Interviewer: The target is chorismate mutase from Alphaproteobacteria.

Target sequence: MVVKCLNLGEVRDNIDRLDRQIVPLLAERAGYVRQAAGFKQTKAAVVDQARIEAIVLKVRHMAMEESCDPDVIERIYRSMIDAFIIFESKEWMHIHDAKE

Starting minibinder: SNMSEEEKEAYARRAEEILEEITGKTAEEILKDPELSAVLYMIRVVGRRYGIDFDEIEAWLRENPGASADEIIDALERMAQ

The predicted pose of the binder on its target:
């Protein structure tokens, strides 16, 4: 629930509190992205465009349920997914080179 | 550092065009091919994220016309370092 703030300082304090929650969630997501790399047979398989579009559709619907602009959420998620794809591709190489 | 939307679009167009030229496939055929579409995606994402000069990507692809999707992606990642 978004509370009414008295000043910009209170706004920033609430944003900082939320960032302390978001970063650990992103770190957890990264852990599962690393595991996903281990299940993929090729580096190219890291890019699963059907899965990307499915994720985007889901988070747009979640944004609407939260009365948040779905275009904002989609833009954030596409940037995040691109960052995680780069990360996953590097993890894929690390995992499969280490097995050799 | 940050590309404009126009620059991002030009980058994406060049990536599609070079893959069409090298593979002999149409854009539609590339987008339907899981490996080639992954290459196209990674050229955009890695190239734009790390500011790789597209001329370097193009030169590599022309010098390695038989490269697999994984070899292309590996080369992109080496260019980014």
């Amino acid at each position: 629930m978004v509370v009414k703030c008295l000043n910009l300082g209170e706004v920033r304090d609430n944003i900082d509190r939320l960032d302390r929650q978001i970063v650990p969630l992103l770190a957890e997501r990264a852990g599962y992205v690393r595991q996903a790399a281990g299940f993929k047979q090729t580096k190219a398989a890291v890019v699963d465009q059907a899965r990307i579009e499915a994720i985007v559709l889901k988070v747009r619907h979640m944004a609407m349920e939260e009365s948040c602009d779905p275009d904002v959420i989609e833009r954030i998620y596409r940037s995040m997914i691109d960052a995680f794809i780069i990360f996953e591709s590097k993890e894929w190489m690390h995992i499969h080179d280490a097995k050799e | 550092s940050n590309m404009s939307e126009e620059e991002k679009e030009a980058y994406a167009r060049r990536a599609e065009e070079i893959l069409e030229e090298i593979t002999g496939k149409t854009a539609e055929e590339i987008l339907k091919d899981p490996e080639l579409s992954a290459v196209l995606y990674m050229i955009r994402v890695v190239g734009r994220r790390y500011g790789i000069d597209f001329d370097e990507i193009e030169a590599w692809l022309r010098e390695n016309p038989g490269a697999s999707a994984d070899e292309i992606i590996d080369a992109l990642e080496r260019m980014a370092q």

Designer: All structures and outcomes here are computed, and none is confirmed by experiment.

Interviewer: The first step changes the binder's Val46 to Glu. Is the variant predicted to be at least as good as the start?

Designer: No, it falls far short, so Val46 stays. Both side chains only graze the target's Ile86 from helix 3, so the contacts don't explain the loss. A charge may be costly in a spot suited to a nonpolar residue.

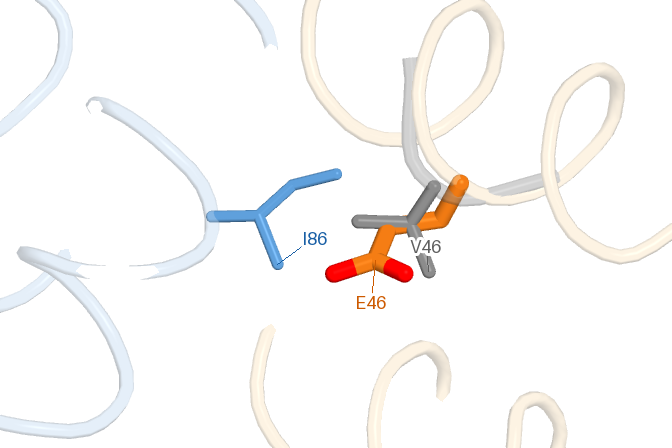
Val46 to Glu beside the target's Ile86, with the old side chain gray, the new one orange and target residues blue. Here and below, any dashes link polar atoms that lie close in one sampled model; a bond that most other predictions lack is treated as absent in the text.

Interviewer: Do Arg49 to Glu and Glu77 to Tyr together improve predicted binding?

Designer: Yes, and the pair becomes the baseline. In helix 3, position 49 stops packing against the target's Ile86. In helix 5, position 77 gives up a salt bridge to the target's Lys43, keeps its hydrogen bond to Ser89, and now rests against Ser89 and Met93. Elsewhere, the binder's Arg44 gains a salt bridge to the target's Asp82, and the binder's Asp74 settles against Lys43. The broad tyrosine ring may help, but neither replacement can be credited alone.

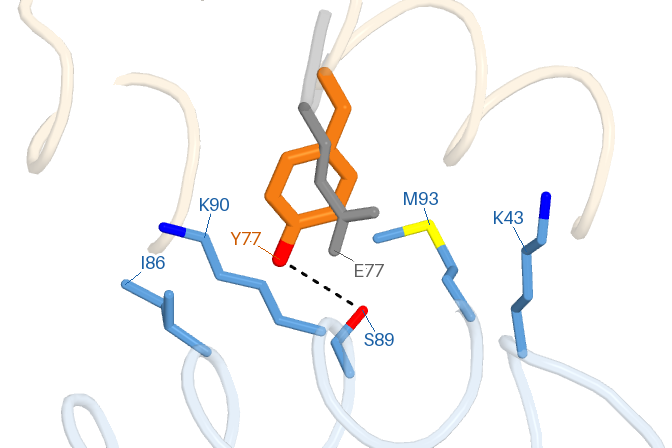
Glu77 to Tyr, with the target's Lys43, Ser89, Lys90 and Met93.

Interviewer: After Val46 to Leu, is the binder expected to attach better?

Designer: No, about as before, so valine stays. It has no lasting target contact in this baseline, while the longer leucine reaches the target's Ile86. That added contact brings no evident benefit.

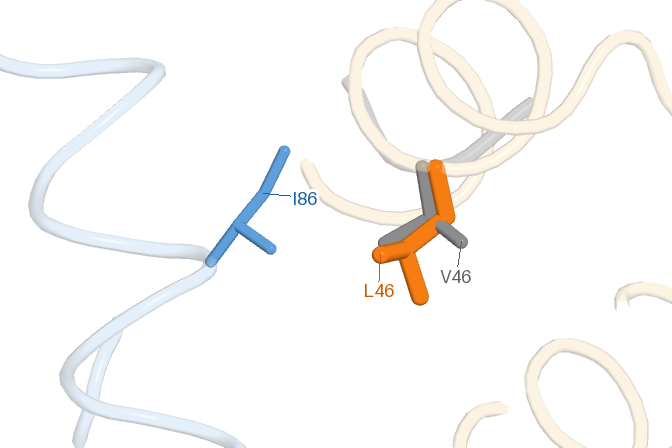
Val46 to Leu, with the target's Ile86.

Interviewer: I need something at least as good as the baseline. Does Glu21 to Asp clear that bar?

Designer: Yes, it is a predicted match, though it isn't adopted. This helix 1 position keeps its negative charge, and neither side chain engages the target.

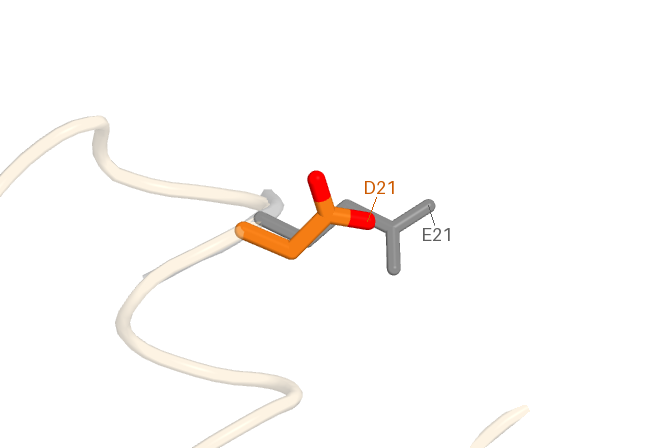
Glu21 to Asp, with no target residue close enough to draw.

Interviewer: Does Phe54 to Ala improve modelled binding?

Designer: No, it's roughly neutral, and Phe54 stays. Neither residue holds a target contact from this spot in helix 4, which may be why removing a whole ring matters so little.

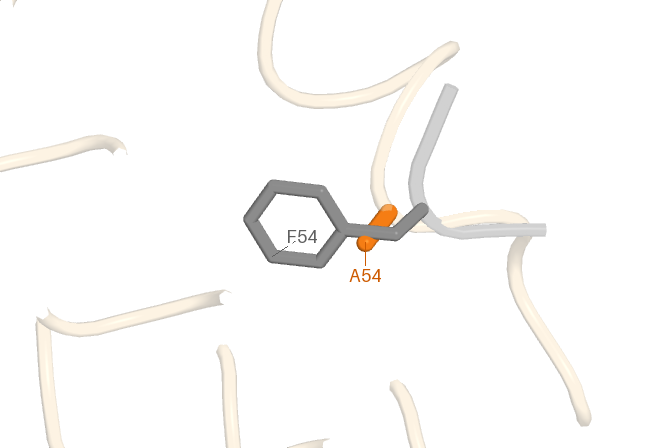
Phe54 to Ala, with no target residue in drawing range.

Interviewer: With Glu49 to Pro, does the binder attach better?

Designer: No, it is predicted to attach far less well, so Glu49 remains. Neither residue has a steady target contact, which points to the backbone. Proline lacks the amide hydrogen needed for helical hydrogen bonding and probably distorts helix 3, which carries much of the interface.

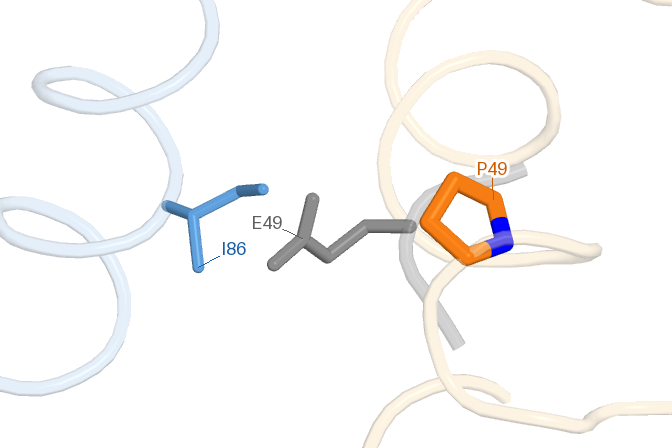
Glu49 to Pro, with the target's Ile86.

Interviewer: Does Ile73 to Ser at least match the baseline?

Designer: No, the prediction falls far short, and Ile73 is kept. From helix 5, isoleucine lies against the target's Lys43 and Ala44, whereas the serine variant cannot be placed on the target with confidence. A small polar group presumably cannot replace the nonpolar bulk that meets the lysine's carbon chain and the alanine's methyl.

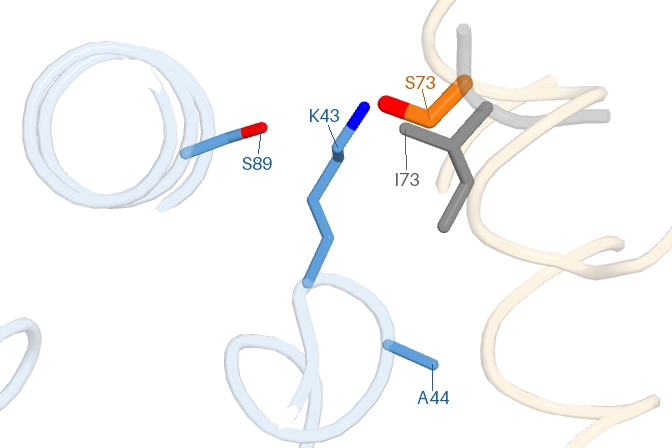
Ile73 to Ser, with the target's Lys43, Ala44 and Ser89.

Interviewer: Does Asp70 to Glu improve binding?

Designer: No, predicted binding gets worse, so Asp70 stays. This helix 5 aspartate sits against the target's Thr42 and Lys43 and hydrogen-bonds to the backbone of Lys43 and Ala44. Glutamate keeps all that and adds a salt bridge to Lys43, so the contacts don't account for the drop. Its extra length may make the fit less comfortable.

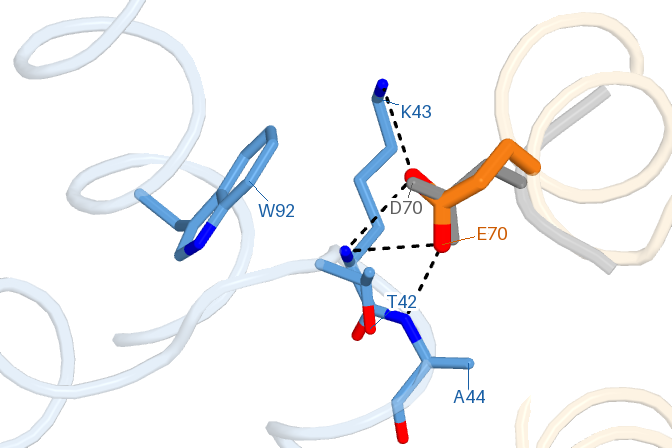
Asp70 to Glu, with the target's Thr42, Lys43, Ala44 and Trp92.

Interviewer: And after Asp70 to Thr, is the binder expected to attach better?

Designer: No, far less well, and Asp70 again stays. Threonine only brushes the target's Thr42 and Lys43, and the hydrogen bonds to the backbone disappear. Together, these steps suggest that the site wants a carboxylate at aspartate's reach.

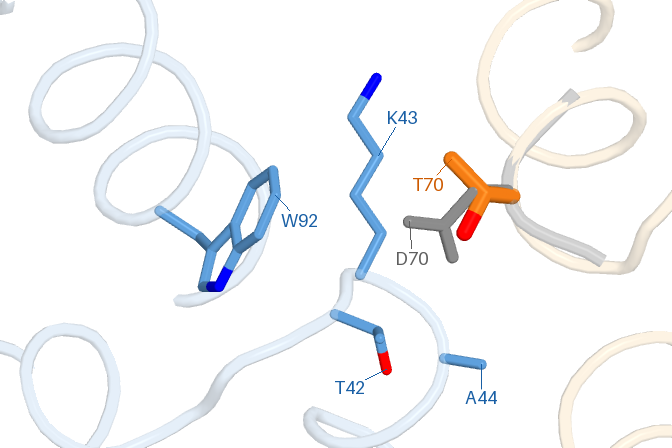
Asp70 to Thr, with the target's Thr42, Lys43, Ala44 and Trp92.

Interviewer: Does Ser37 to Phe reach the bar set by the baseline?

Designer: Yes, it is predicted to surpass it and becomes the new baseline. Serine, in helix 3, makes a hydrogen bond through its backbone to the target's Gln49. Phenylalanine instead packs against the target's Val47 and Gln49, and the binder's Tyr41 gains packing against the target's Asp82. The ring likely covers surface that serine is too small to reach.

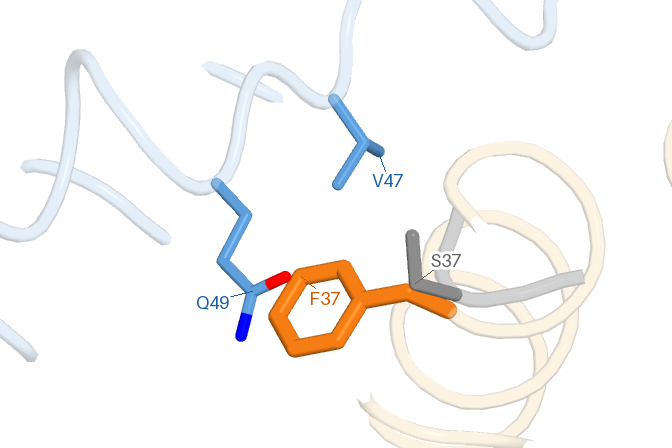
Ser37 to Phe, with the target's Val47 and Gln49.

Interviewer: Do Phe37 to Leu and Arg44 to Leu together improve binding?

Designer: No, computed binding is worse, and neither is kept. Leu37 still meets the target's Gln49 but loses Val47, while Leu44, also in helix 3, cannot make arginine's salt bridge to the target's Asp82. The binder's Tyr41 picks up contact with Gln49, apparently without compensating. Either replacement, or both, could be responsible.

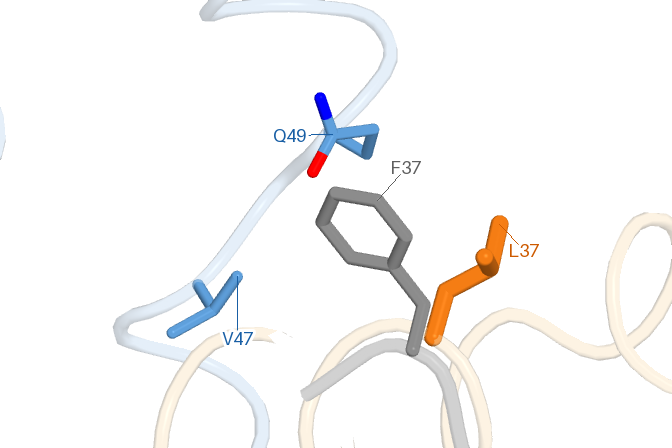
Phe37 to Leu, with the target's Val47 and Gln49.

Interviewer: On this baseline, does Val46 to Leu make the binder attach better?

Designer: No, predicted attachment is about as before, so Val46 remains. Leucine again reaches the target's Ile86 where valine has no steady contact, while the binder's Tyr77 loses its packing against the target's Ser89. The two may offset each other, though leucine brings no gain in the earlier step either.

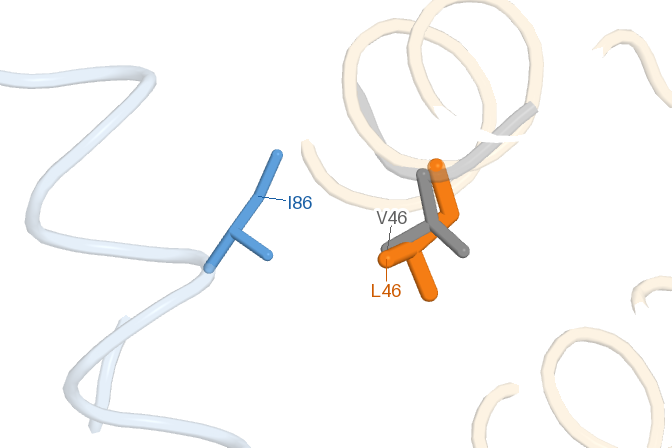
Val46 to Leu, with the target's Ile86.

Interviewer: Does Glu21 to Asp hold up against the present baseline?

Designer: Yes, it matches it in the prediction, and the baseline is unchanged. Once more, neither acid makes a lasting contact with the target.

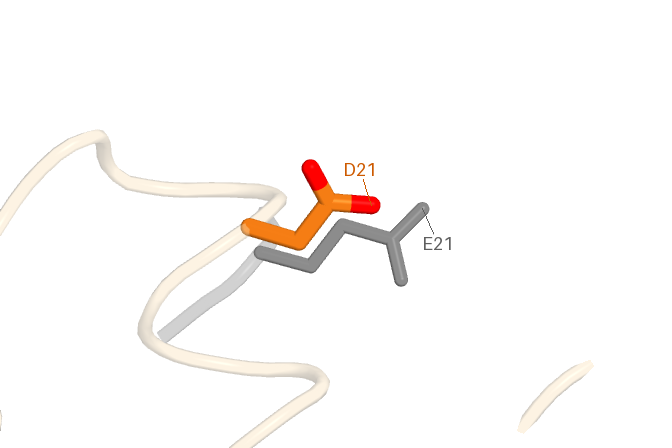
Glu21 to Asp, with no target residue near enough to show.

Interviewer: Does Arg48 to Ile improve predicted binding?

Designer: Yes, and it joins the baseline. Neither residue at this helix 3 position steadily touches the target, so the contacts offer no explanation. Removing a positive charge or altering the binder's own packing might help indirectly.

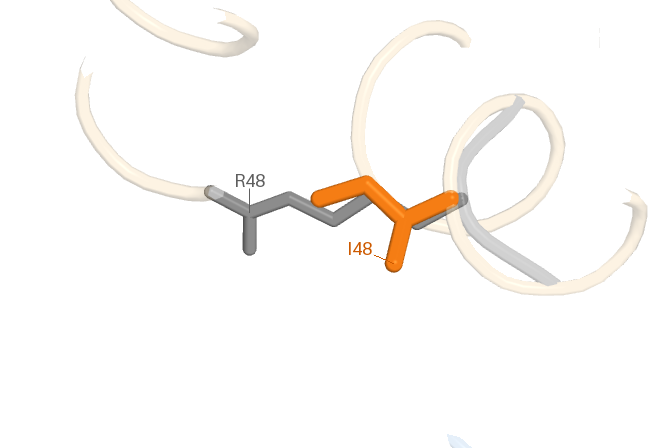
Arg48 to Ile, with no target residue close enough to draw.

Interviewer: After Tyr41 to His, is the binder expected to attach better?

Designer: No, less well, so Tyr41 stays. From helix 3, tyrosine nestles against the target's Val47, Ile52, Asp82 and Ile85 and hydrogen-bonds to Asp82. Histidine retains that bond but packs only against Val47. The smaller, more polar ring seems to underfill this largely hydrophobic site.

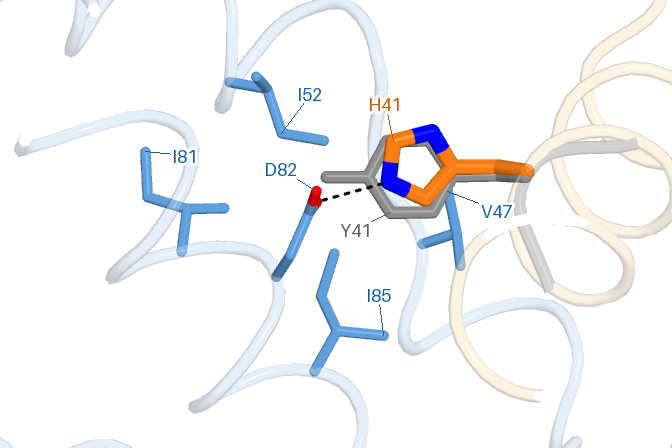
Tyr41 to His, with the target's Val47, Ile52, Asp82 and Ile85.

Interviewer: Is the Glu49 to Ile variant at least as good as the baseline?

Designer: No, it is predicted to fall short, and Glu49 is kept. In this baseline glutamate does lean on the target's Ile86, as does isoleucine. The binder's Tyr50 gains contact with Ile86, while its Tyr77 loses contact with the target's Lys90. That loss may matter, but the contacts don't settle it.

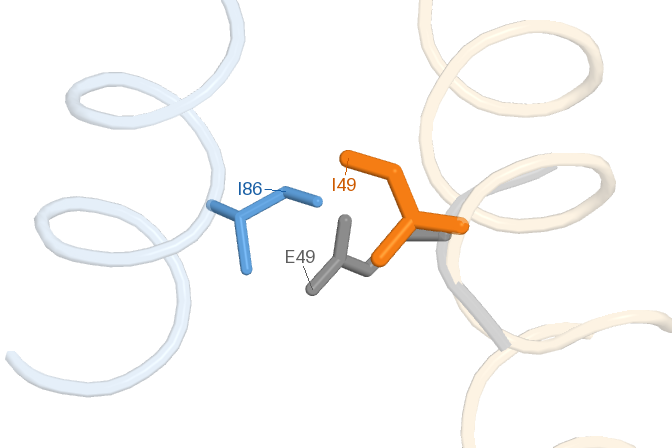
Glu49 to Ile, with the target's Ile86.

Interviewer: Does Tyr41 to Gln improve binding?

Designer: No, modelled binding is worse, so tyrosine remains. Glutamine touches only the target's Val47, losing Ile52, Ile85 and Asp82, hydrogen bond included. As with histidine, the likely problem is too little nonpolar bulk to span the site.

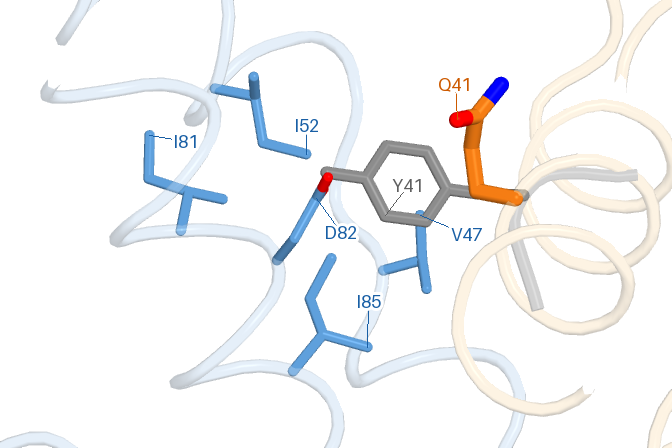
Tyr41 to Gln, with the target's Val47, Ile52, Asp82 and Ile85.

Interviewer: Which design comes out best overall?

Designer: The one carrying Ser37 to Phe, Arg48 to Ile, Arg49 to Glu and Glu77 to Tyr. It is predicted to bind far better than the start, with a confidently modelled interface.

Final sequence: SNMSEEEKEAYARRAEEILEEITGKTAEEILKDPELFAVLYMIRVVGIEYGIDFDEIEAWLRENPGASADEIIDALYRMAQ

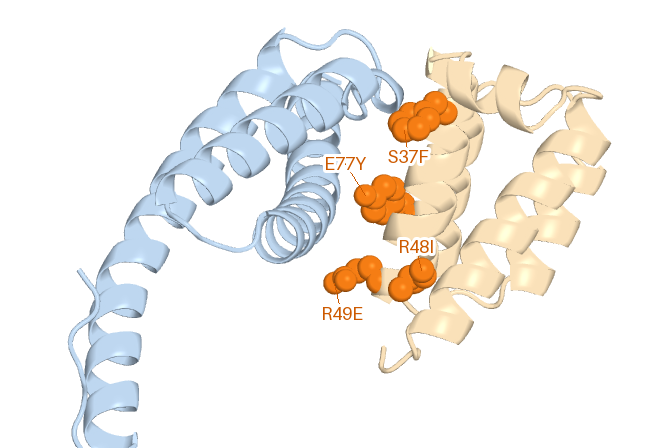
The final complex, with the target pale blue, the binder pale orange and side chains that differ from the start as orange spheres.

Interviewer: What does this target want from a binder?

Designer: On binder helix 3, the predictions favor aromatic packing: Phe37 against the target's Val47 and Gln49, and Tyr41 spanning its Val47, Ile52 and Ile85 while hydrogen-bonding to Asp82. The binder's nonpolar Ala38, Met42 and Val45 add packing, its Arg44 pairs with the target's Asp82, and its Tyr50 hydrogen-bonds to the target's Lys90, though no step isolates these.

On helix 5, they favor a short acid, Asp70, at the backbone of the target's Lys43 and Ala44, with hydrophobic Ile73 alongside. The binder's Asp74 adds a salt bridge to Lys43, and its Tyr77, favored together with Glu49, covers the target's Ser89, Lys90 and Met93.

They disfavor proline at binder position 49, glutamate at 46, smaller polar residues at 41 or 73, and a longer acid or threonine at 70. Extra hydrophobic bulk near the target's Ile86, as leucine at binder position 46 or isoleucine at 49, brings no predicted gain.